# Mutating an antibody Fv against a RelE/ParE family toxin

The target was a bacterial toxin of the RelE/ParE family, from a type II toxin-antitoxin system, and the binder was an antibody Fv.

Target sequence: MWRVVDHPDAAVEYRRLDAREAVAVDNAIAKLALLGPSLPYPHSSAVRSAEKLRELRPRGGRSITRALYRQFGEVFVVGAYGPEAQHDRKGFAKACRDAELRLNQIEE

Starting design: VH: QVQLQESGPGLVAPSQSLSITCTVSGFSLKLYAVNWVRQPPGKGLEWLGMIDLLGGAAYNSALKSRLSISKDNSKSQVFLKMNSLHTDDTARYYCARETRKGFDYWGQGTTLTVSS VL: DIVLTQSPASLSASVGETVTITCRASGNVGLRLAWYQQKQGKSPQLLVYYVFILADGVPSRFSGSGSGTQYSLKINSLQPEDFGSYYCQHGSFGGSTFGGGTKLEIK

The site spanned the toxin's N-terminal strand (Arg3 to Asp6), neighboring strand residues such as Phe72 and Val75, and helical surfaces around Pro8, Tyr14, Asp26 and Ile106. Numbering is sequential along each chain. Binder residues are marked VH or VL, and unmarked residues belong to the toxin.

All structures and outcomes here were computed, and none was confirmed by experiment. Each variant was compared with the parent sequence, the best design up to that point.

## The CDR loops around the site

VL Gly94→Ser ranked worse than the starting design. Neither residue kept steady contact with the toxin from this CDR-L3 position, although VH Arg100 stopped packing against Asp6. The loop may have needed glycine's backbone freedom, but the contacts offered no clear explanation.

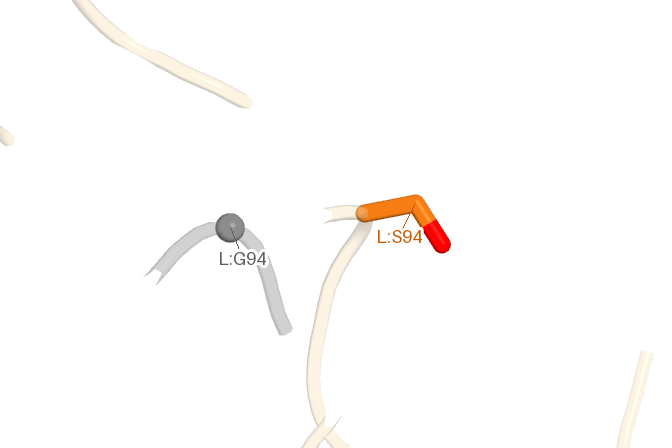
VL Gly94→Ser has no toxin residue near enough to draw; close-ups show the old side chain in gray, the new one in orange and toxin residues in blue. In every panel, a dashed line is a polar contact in that particular model; the discussion ignores those that don't recur across predictions.

VH Leu54→Pro was predicted to diminish binding sharply. The CDR-H2 leucine had rested against His7, Pro8 and Gln105, and with proline the complex could not be modelled confidently. Proline has less reach and constrains the backbone, either of which could have spoiled that fit.

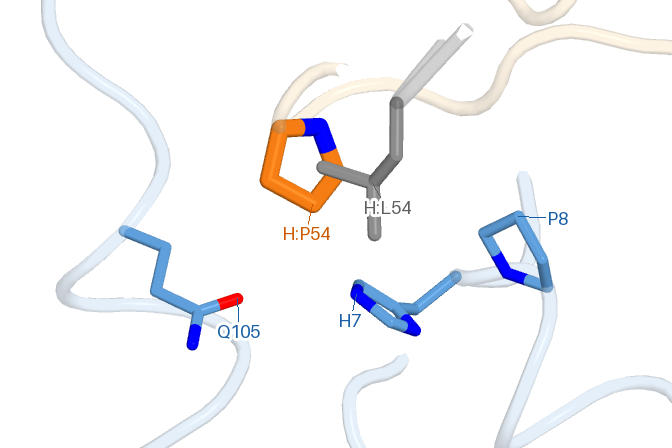
VH Leu54→Pro is shown with His7, Pro8 and Gln105.

VH Tyr32→Val/VH Leu54→Arg/VH Arg100→Ile ranked far worse and gave no reliable pose. VH Tyr32 had lain against Arg3 and Val75. VH Arg100, in CDR-H3, had formed salt bridges with Asp6 and Asp26, a hydrogen bond to Tyr81 and a backbone hydrogen bond with Val4. Isoleucine cannot supply those side-chain bonds, though the other mutations may have contributed too.

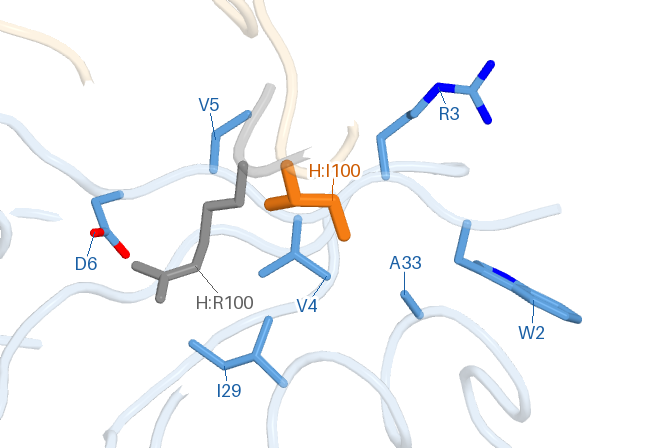
VH Arg100→Ile is laid onto the parent's pose beside Val4, Val5, Asp6 and Ile29.

VH Thr99→Gly/VL Asn28→His/VL Leu31→Arg was expected to hurt, and its placement on the toxin was uncertain. In the parent sequence, VH Thr99 packed against Arg3 and Val5, VL Leu31 met Val23 and Asp26, and VL Asn28 only grazed Ala19. Putting arginine near an aspartate might look attractive, but this combination showed no benefit from it.

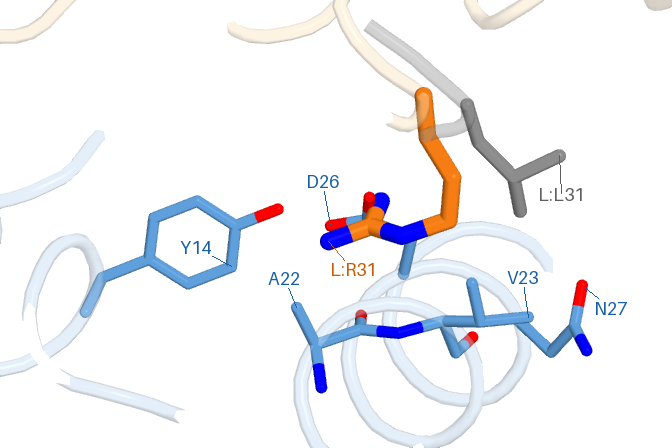
VL Leu31→Arg is overlaid on the parent's pose near Val23, Asp26 and Asn27.

VH Leu31→Ile/VH Leu53→Tyr/VL Arg32→Ser was computed to be strongly unfavorable, with no dependable binding geometry. The original residues had touched Phe72, the Pro8 and Ile106 pair, and Tyr14, respectively. Altered branching, added bulk and lost reach were all plausible causes that could not be separated.

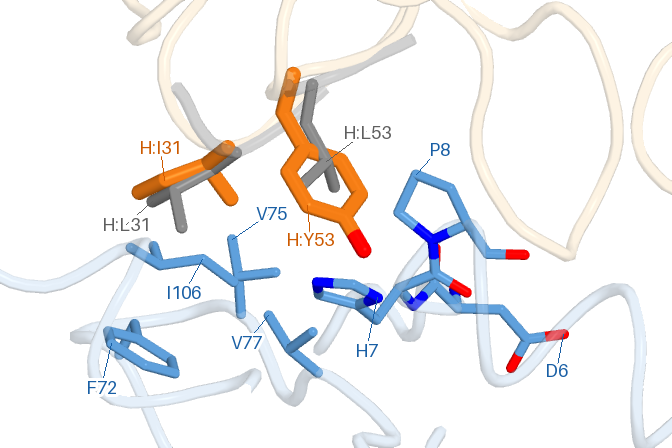
VH Leu53→Tyr and VH Leu31→Ile are placed on the parent's pose with Pro8, Phe72 and Ile106.

VH Arg100→Tyr/VH Asp104→Gln/VL Leu31→Lys ranked far below the parent sequence and left the pose unresolved. It removed the charges behind the salt bridges from VH Arg100 to Asp6 and Asp26 and from VH Asp104 to Arg3. That loss of charge complementarity probably mattered, and a lysine at the VL position beside Asp26 did not rescue it.

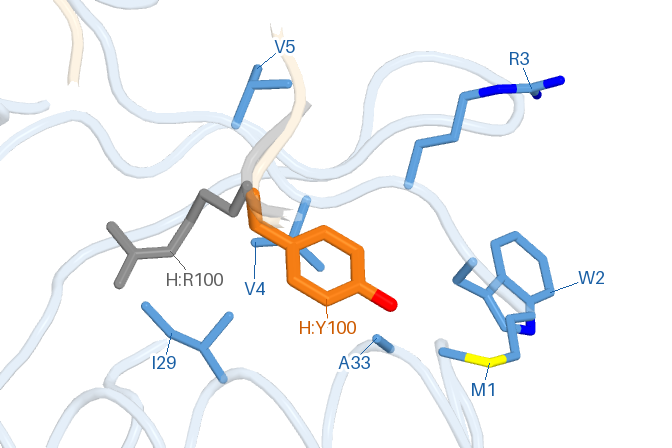
VH Arg100→Tyr is shown with Arg3, Val4, Val5 and Ile29.

## CDR-H3 at the N-terminal strand and CDR-L3 at the helix

VH Thr99→Val was predicted to boost binding greatly, and the variant became the parent sequence. Threonine had packed against Arg3 and Val5, whereas valine kept only Arg3. VH Arg100 also stopped packing on Asp6, and VH Lys101 no longer sat close to the like charge of Arg3. Valine keeps threonine's branched shape but trades a hydroxyl for a methyl, which may have suited the aliphatic stem of Arg3. Reduced repulsion could also have helped.

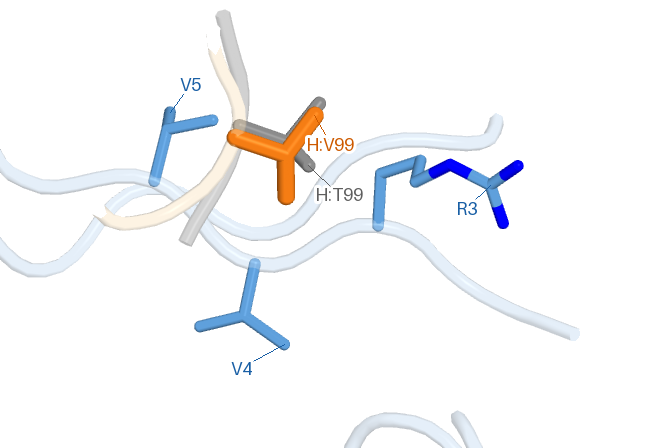
VH Thr99→Val is shown beside Arg3, Val4 and Val5.

VL Phe93→Pro was predicted to be tolerated, with no real change in rank, and was not kept. In the updated parent, phenylalanine lay against Val12 and Arg15, while proline touched Ala11 and Arg15. This helical surface apparently did not require a large aromatic ring.

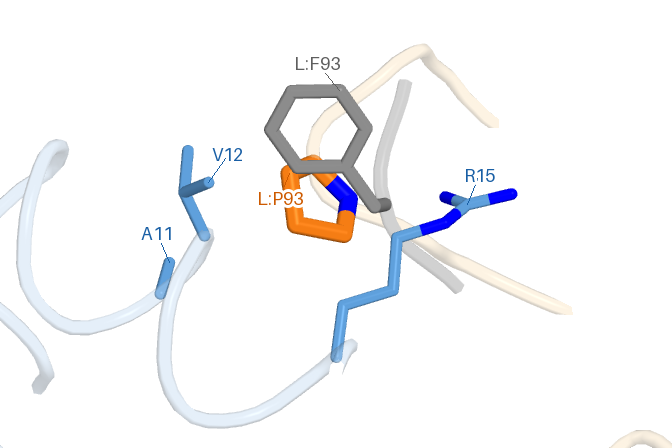
VL Phe93→Pro is shown with Ala11, Val12 and Arg15.

VH Lys101→Gly/VL Phe93→Pro/VL Gly95→Ser ranked better, and all three mutations were carried forward. VL Pro93 now packed against Ala11, Tyr14 and Arg15 and made a backbone hydrogen bond to Arg15. VL Leu31 exchanged Val23 for Asn27, VL Tyr50 reached Ile29, and VL Ile53 reached Met1. Neither VH position 101 nor VL position 95 held a steady contact before or after. Since proline alone had been neutral, the other mutations may have helped indirectly through loop shape or charge, but no single one could be credited.

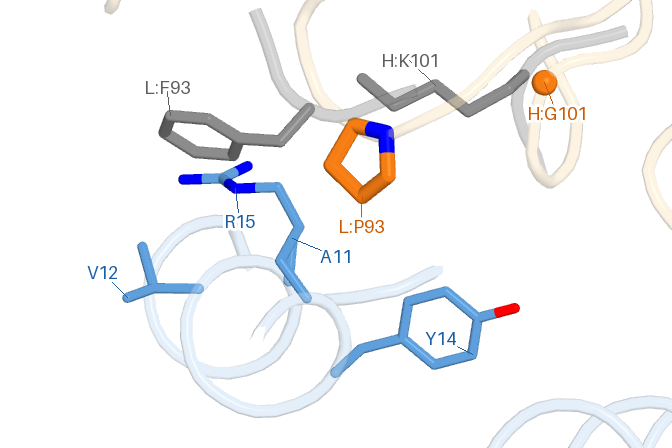
VL Phe93→Pro and VH Lys101→Gly are shown with Ala11, Val12, Tyr14 and Arg15.

VL Pro93→Ser left the ranking about level, so proline stayed. Serine merely brushed Ala11 and Arg15, and VL Arg32 lost its hydrogen bond to Tyr14. Giving up these contacts at no clear cost suggested that this edge contributed only modestly.

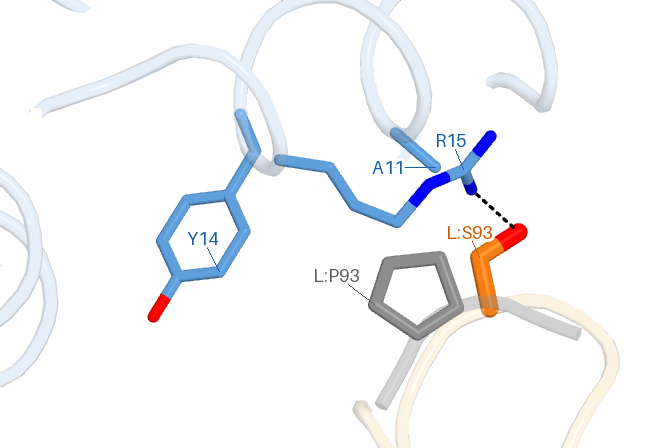
VL Pro93→Ser is shown beside Ala11, Tyr14 and Arg15.

## CDR-H2 near Pro8 and CDR-L1 near Asp26

VH Leu53→His/VH Leu54→Phe/VL Pro93→Glu was predicted to be highly damaging, and no trustworthy pose emerged. VH Leu53 had covered Pro8 and Ile106, and VH Leu54 had covered His7 and Pro8. Rigid rings may have fitted there less well than leucines. Any attraction between the new glutamate and Arg15 was not enough to compensate.

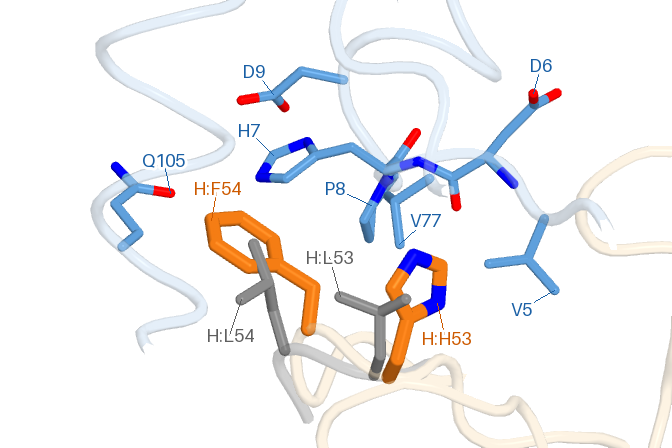
VH Leu53→His and VH Leu54→Phe are superimposed on the parent's pose near His7, Pro8 and Gln105.

VL Leu31→Thr ranked about the same as the parent sequence and was not adopted. Leucine had packed against Asp26 and Asn27, while threonine kept the Asp26 contact and added a hydrogen bond to it. VL Tyr50 lost its packing on Asp26, and VL Ile53 lost Met1. The polar gain and the packing losses may have roughly cancelled.

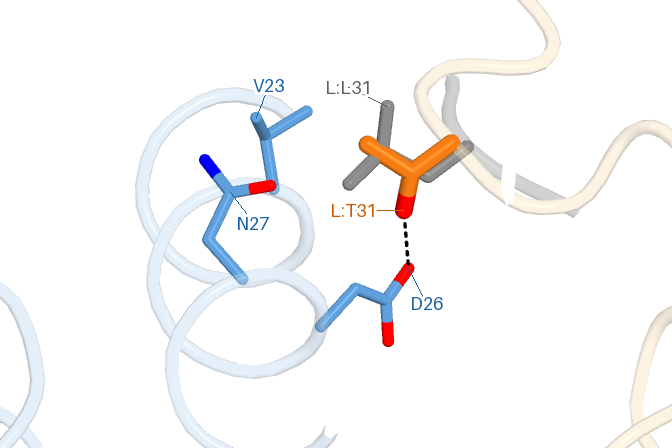
VL Leu31→Thr is shown with Val23, Asp26 and Asn27.

VH Leu54→Phe on its own was computed to be very unfavorable. The pose shifted, and the ring lay against Val5, Val77 and Ile106 instead of His7 and Pro8. VH Leu31 lost Phe72, and VH Tyr32 lost Val5 and Val75. New contacts, including a salt bridge from VL Arg32 to Asp6, did not make up for this. Together with the proline result, it suggested that leucine's size and shape helped seat the heavy chain.

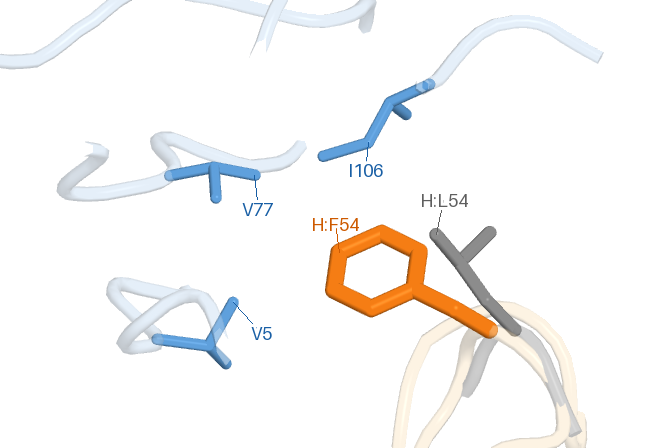
VH Leu54→Phe is shown with Val5, Val77 and Ile106, with the parent binder laid onto the new pose.

## CDR-H3 and CDR-H1 across the strands

VH Glu98→Ile/VH Val99→Gln/VL Asn28→Thr was expected to hurt binding. VH position 98 still only skimmed Val5, glutamine packed on Arg3 as valine had, and VL position 28 stayed out of steady contact. VH Arg100 even regained its backbone hydrogen bond with Val4 and its packing on Val5 and Asp6. The contacts did not explain the decline, though it was consistent with a preference for a compact nonpolar residue at VH position 99.

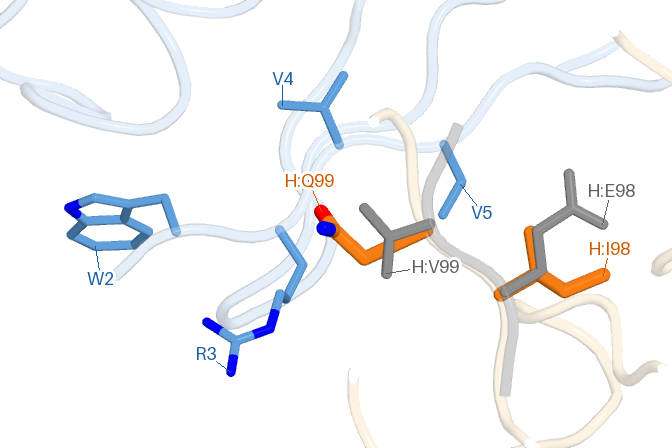
VH Val99→Gln and VH Glu98→Ile are shown with Arg3, Val4 and Val5.

VH Leu31→Gln ranked far worse. The CDR-H1 leucine had nestled against Phe72, Val75 and Ile106, whereas glutamine made only glancing contact with Val5, Phe72, Val75 and Glu107. VL Arg32 gained salt bridges to Asp6 and Asp26, but VL Asp56 lost its bridge to Arg3 and VL Ile53 left Ala30. A polar amide was probably a poor match for this hydrophobic patch.

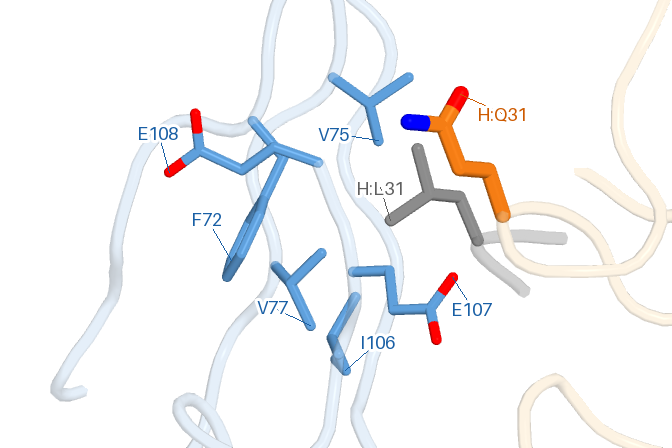
VH Leu31→Gln is shown with Phe72, Val75, Ile106 and Glu107.

VH Val99→His/VH Arg100→Asn/VL Arg32→His was predicted to diminish binding severely and could not be placed with confidence. It replaced the valine against Arg3, the arginine bridging Asp6 and Asp26, and the arginine hydrogen-bonded to Tyr14. Asparagine is short and neutral, so losing the salt bridges was a likely contributor, though not an isolated one.

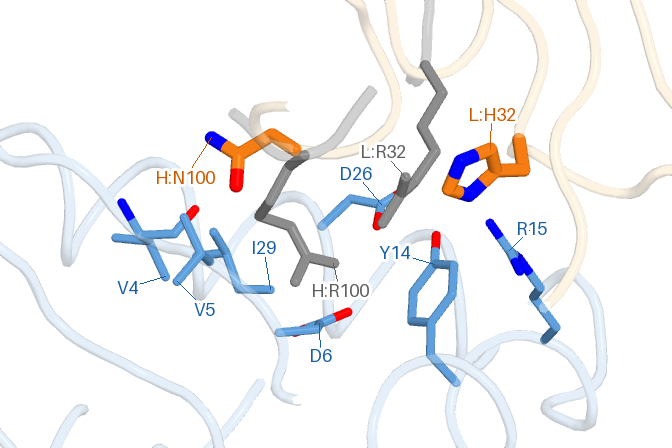
VH Arg100→Asn and VL Arg32→His are shown with Asp6, Tyr14, Asp26 and Ile29.

VH Tyr32→Arg/VH Val99→Ser/VL Leu31→Lys was expected to hurt badly. The new arginine kept tyrosine's contacts with Arg3 and Val5, but lost Val75 and brought a positive charge close to Arg3. Serine traded packing on Arg3 for a hydrogen bond to the Val4 backbone, and lysine touched Asp26 without forming a salt bridge. Repulsion and poorer packing, including lost contacts with His7 and Tyr14, probably outweighed the new polar bonds.

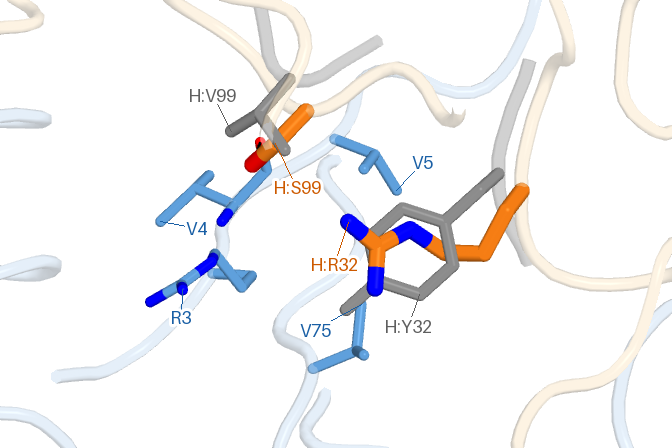
VH Tyr32→Arg and VH Val99→Ser are shown with Arg3, Val4, Val5 and Val75.

VH Leu31→Phe/VL Arg32→Ser/VL Pro93→Ser ranked below the parent sequence. Phenylalanine retained Phe72, Val75 and Ile106 and also reached Glu107, while VH Arg100 recovered contacts along the strand. VL Ser32, however, lost Tyr14, and VL Ser93 made only faint contact with Ala11 and Arg15. Because VL Pro93→Ser alone had been neutral, suspicion fell on the lost arginine, the bulkier ring or the combination.

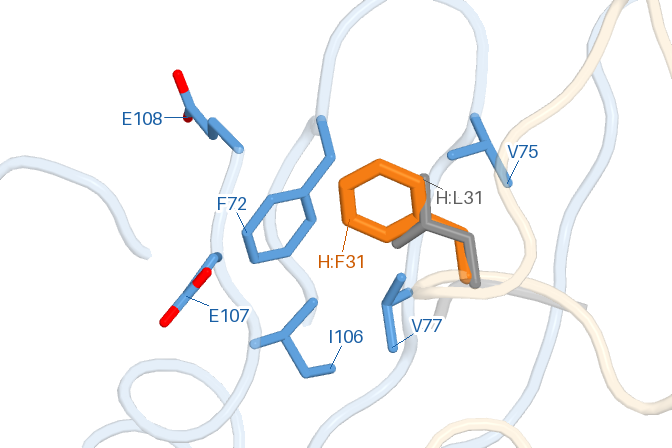
VH Leu31→Phe is shown with Phe72, Val75, Ile106 and Glu107.

## What the predictions favor on this toxin

The best design carried VH Thr99→Val/VH Lys101→Gly/VL Phe93→Pro/VL Gly95→Ser. It ranked far better than the starting design, and its interface was modelled with confidence.

Final design: VH: QVQLQESGPGLVAPSQSLSITCTVSGFSLKLYAVNWVRQPPGKGLEWLGMIDLLGGAAYNSALKSRLSISKDNSKSQVFLKMNSLHTDDTARYYCAREVRGGFDYWGQGTTLTVSS VL: DIVLTQSPASLSASVGETVTITCRASGNVGLRLAWYQQKQGKSPQLLVYYVFILADGVPSRFSGSGSGTQYSLKINSLQPEDFGSYYCQHGSPGSSTFGGGTKLEIK

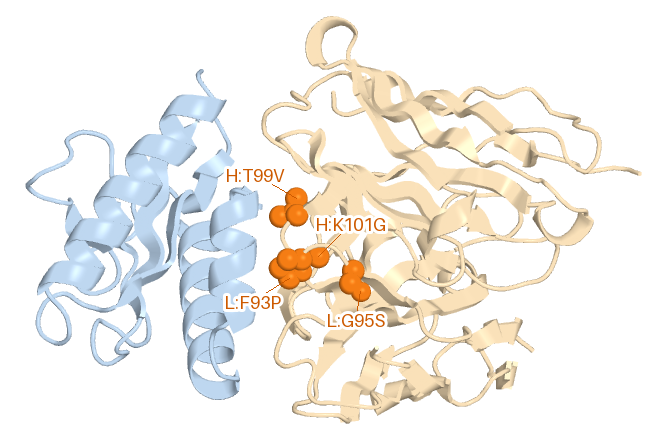
The final complex is shown with the toxin in pale blue, the Fv in pale orange and the side chains that differ from the start as orange spheres.

The predictions favored nonpolar side chains of closely matched size on the heavy chain: valine at VH 99 against Arg3, leucine at VH 31 on Phe72, Val75 and Ile106, and leucine at VH 54 on His7 and Pro8. Single mutations supported each of these. VH Leu53 and VH Tyr32 completed the packing but were changed only in combinations.

The favored charge pattern placed VH Arg100 between Asp6 and Asp26, with VH Asp104 and VL Asp56 pairing with Arg3. Every variant that replaced VH Arg100 ranked far worse, although each carried other mutations. The light chain was more permissive, accepting leucine or threonine at VL 31 and phenylalanine, proline or serine at VL 93, while the better designs kept VL Gly94 and kept VL Arg32 against Tyr14.

The predictions argued against a polar residue on the Phe72 patch, against proline or phenylalanine at VH 54 and, more tentatively, against extra positive charge beside Arg3. Added hydrogen bonds and salt bridges did not improve the ranking when hydrophobic packing was lost along with them.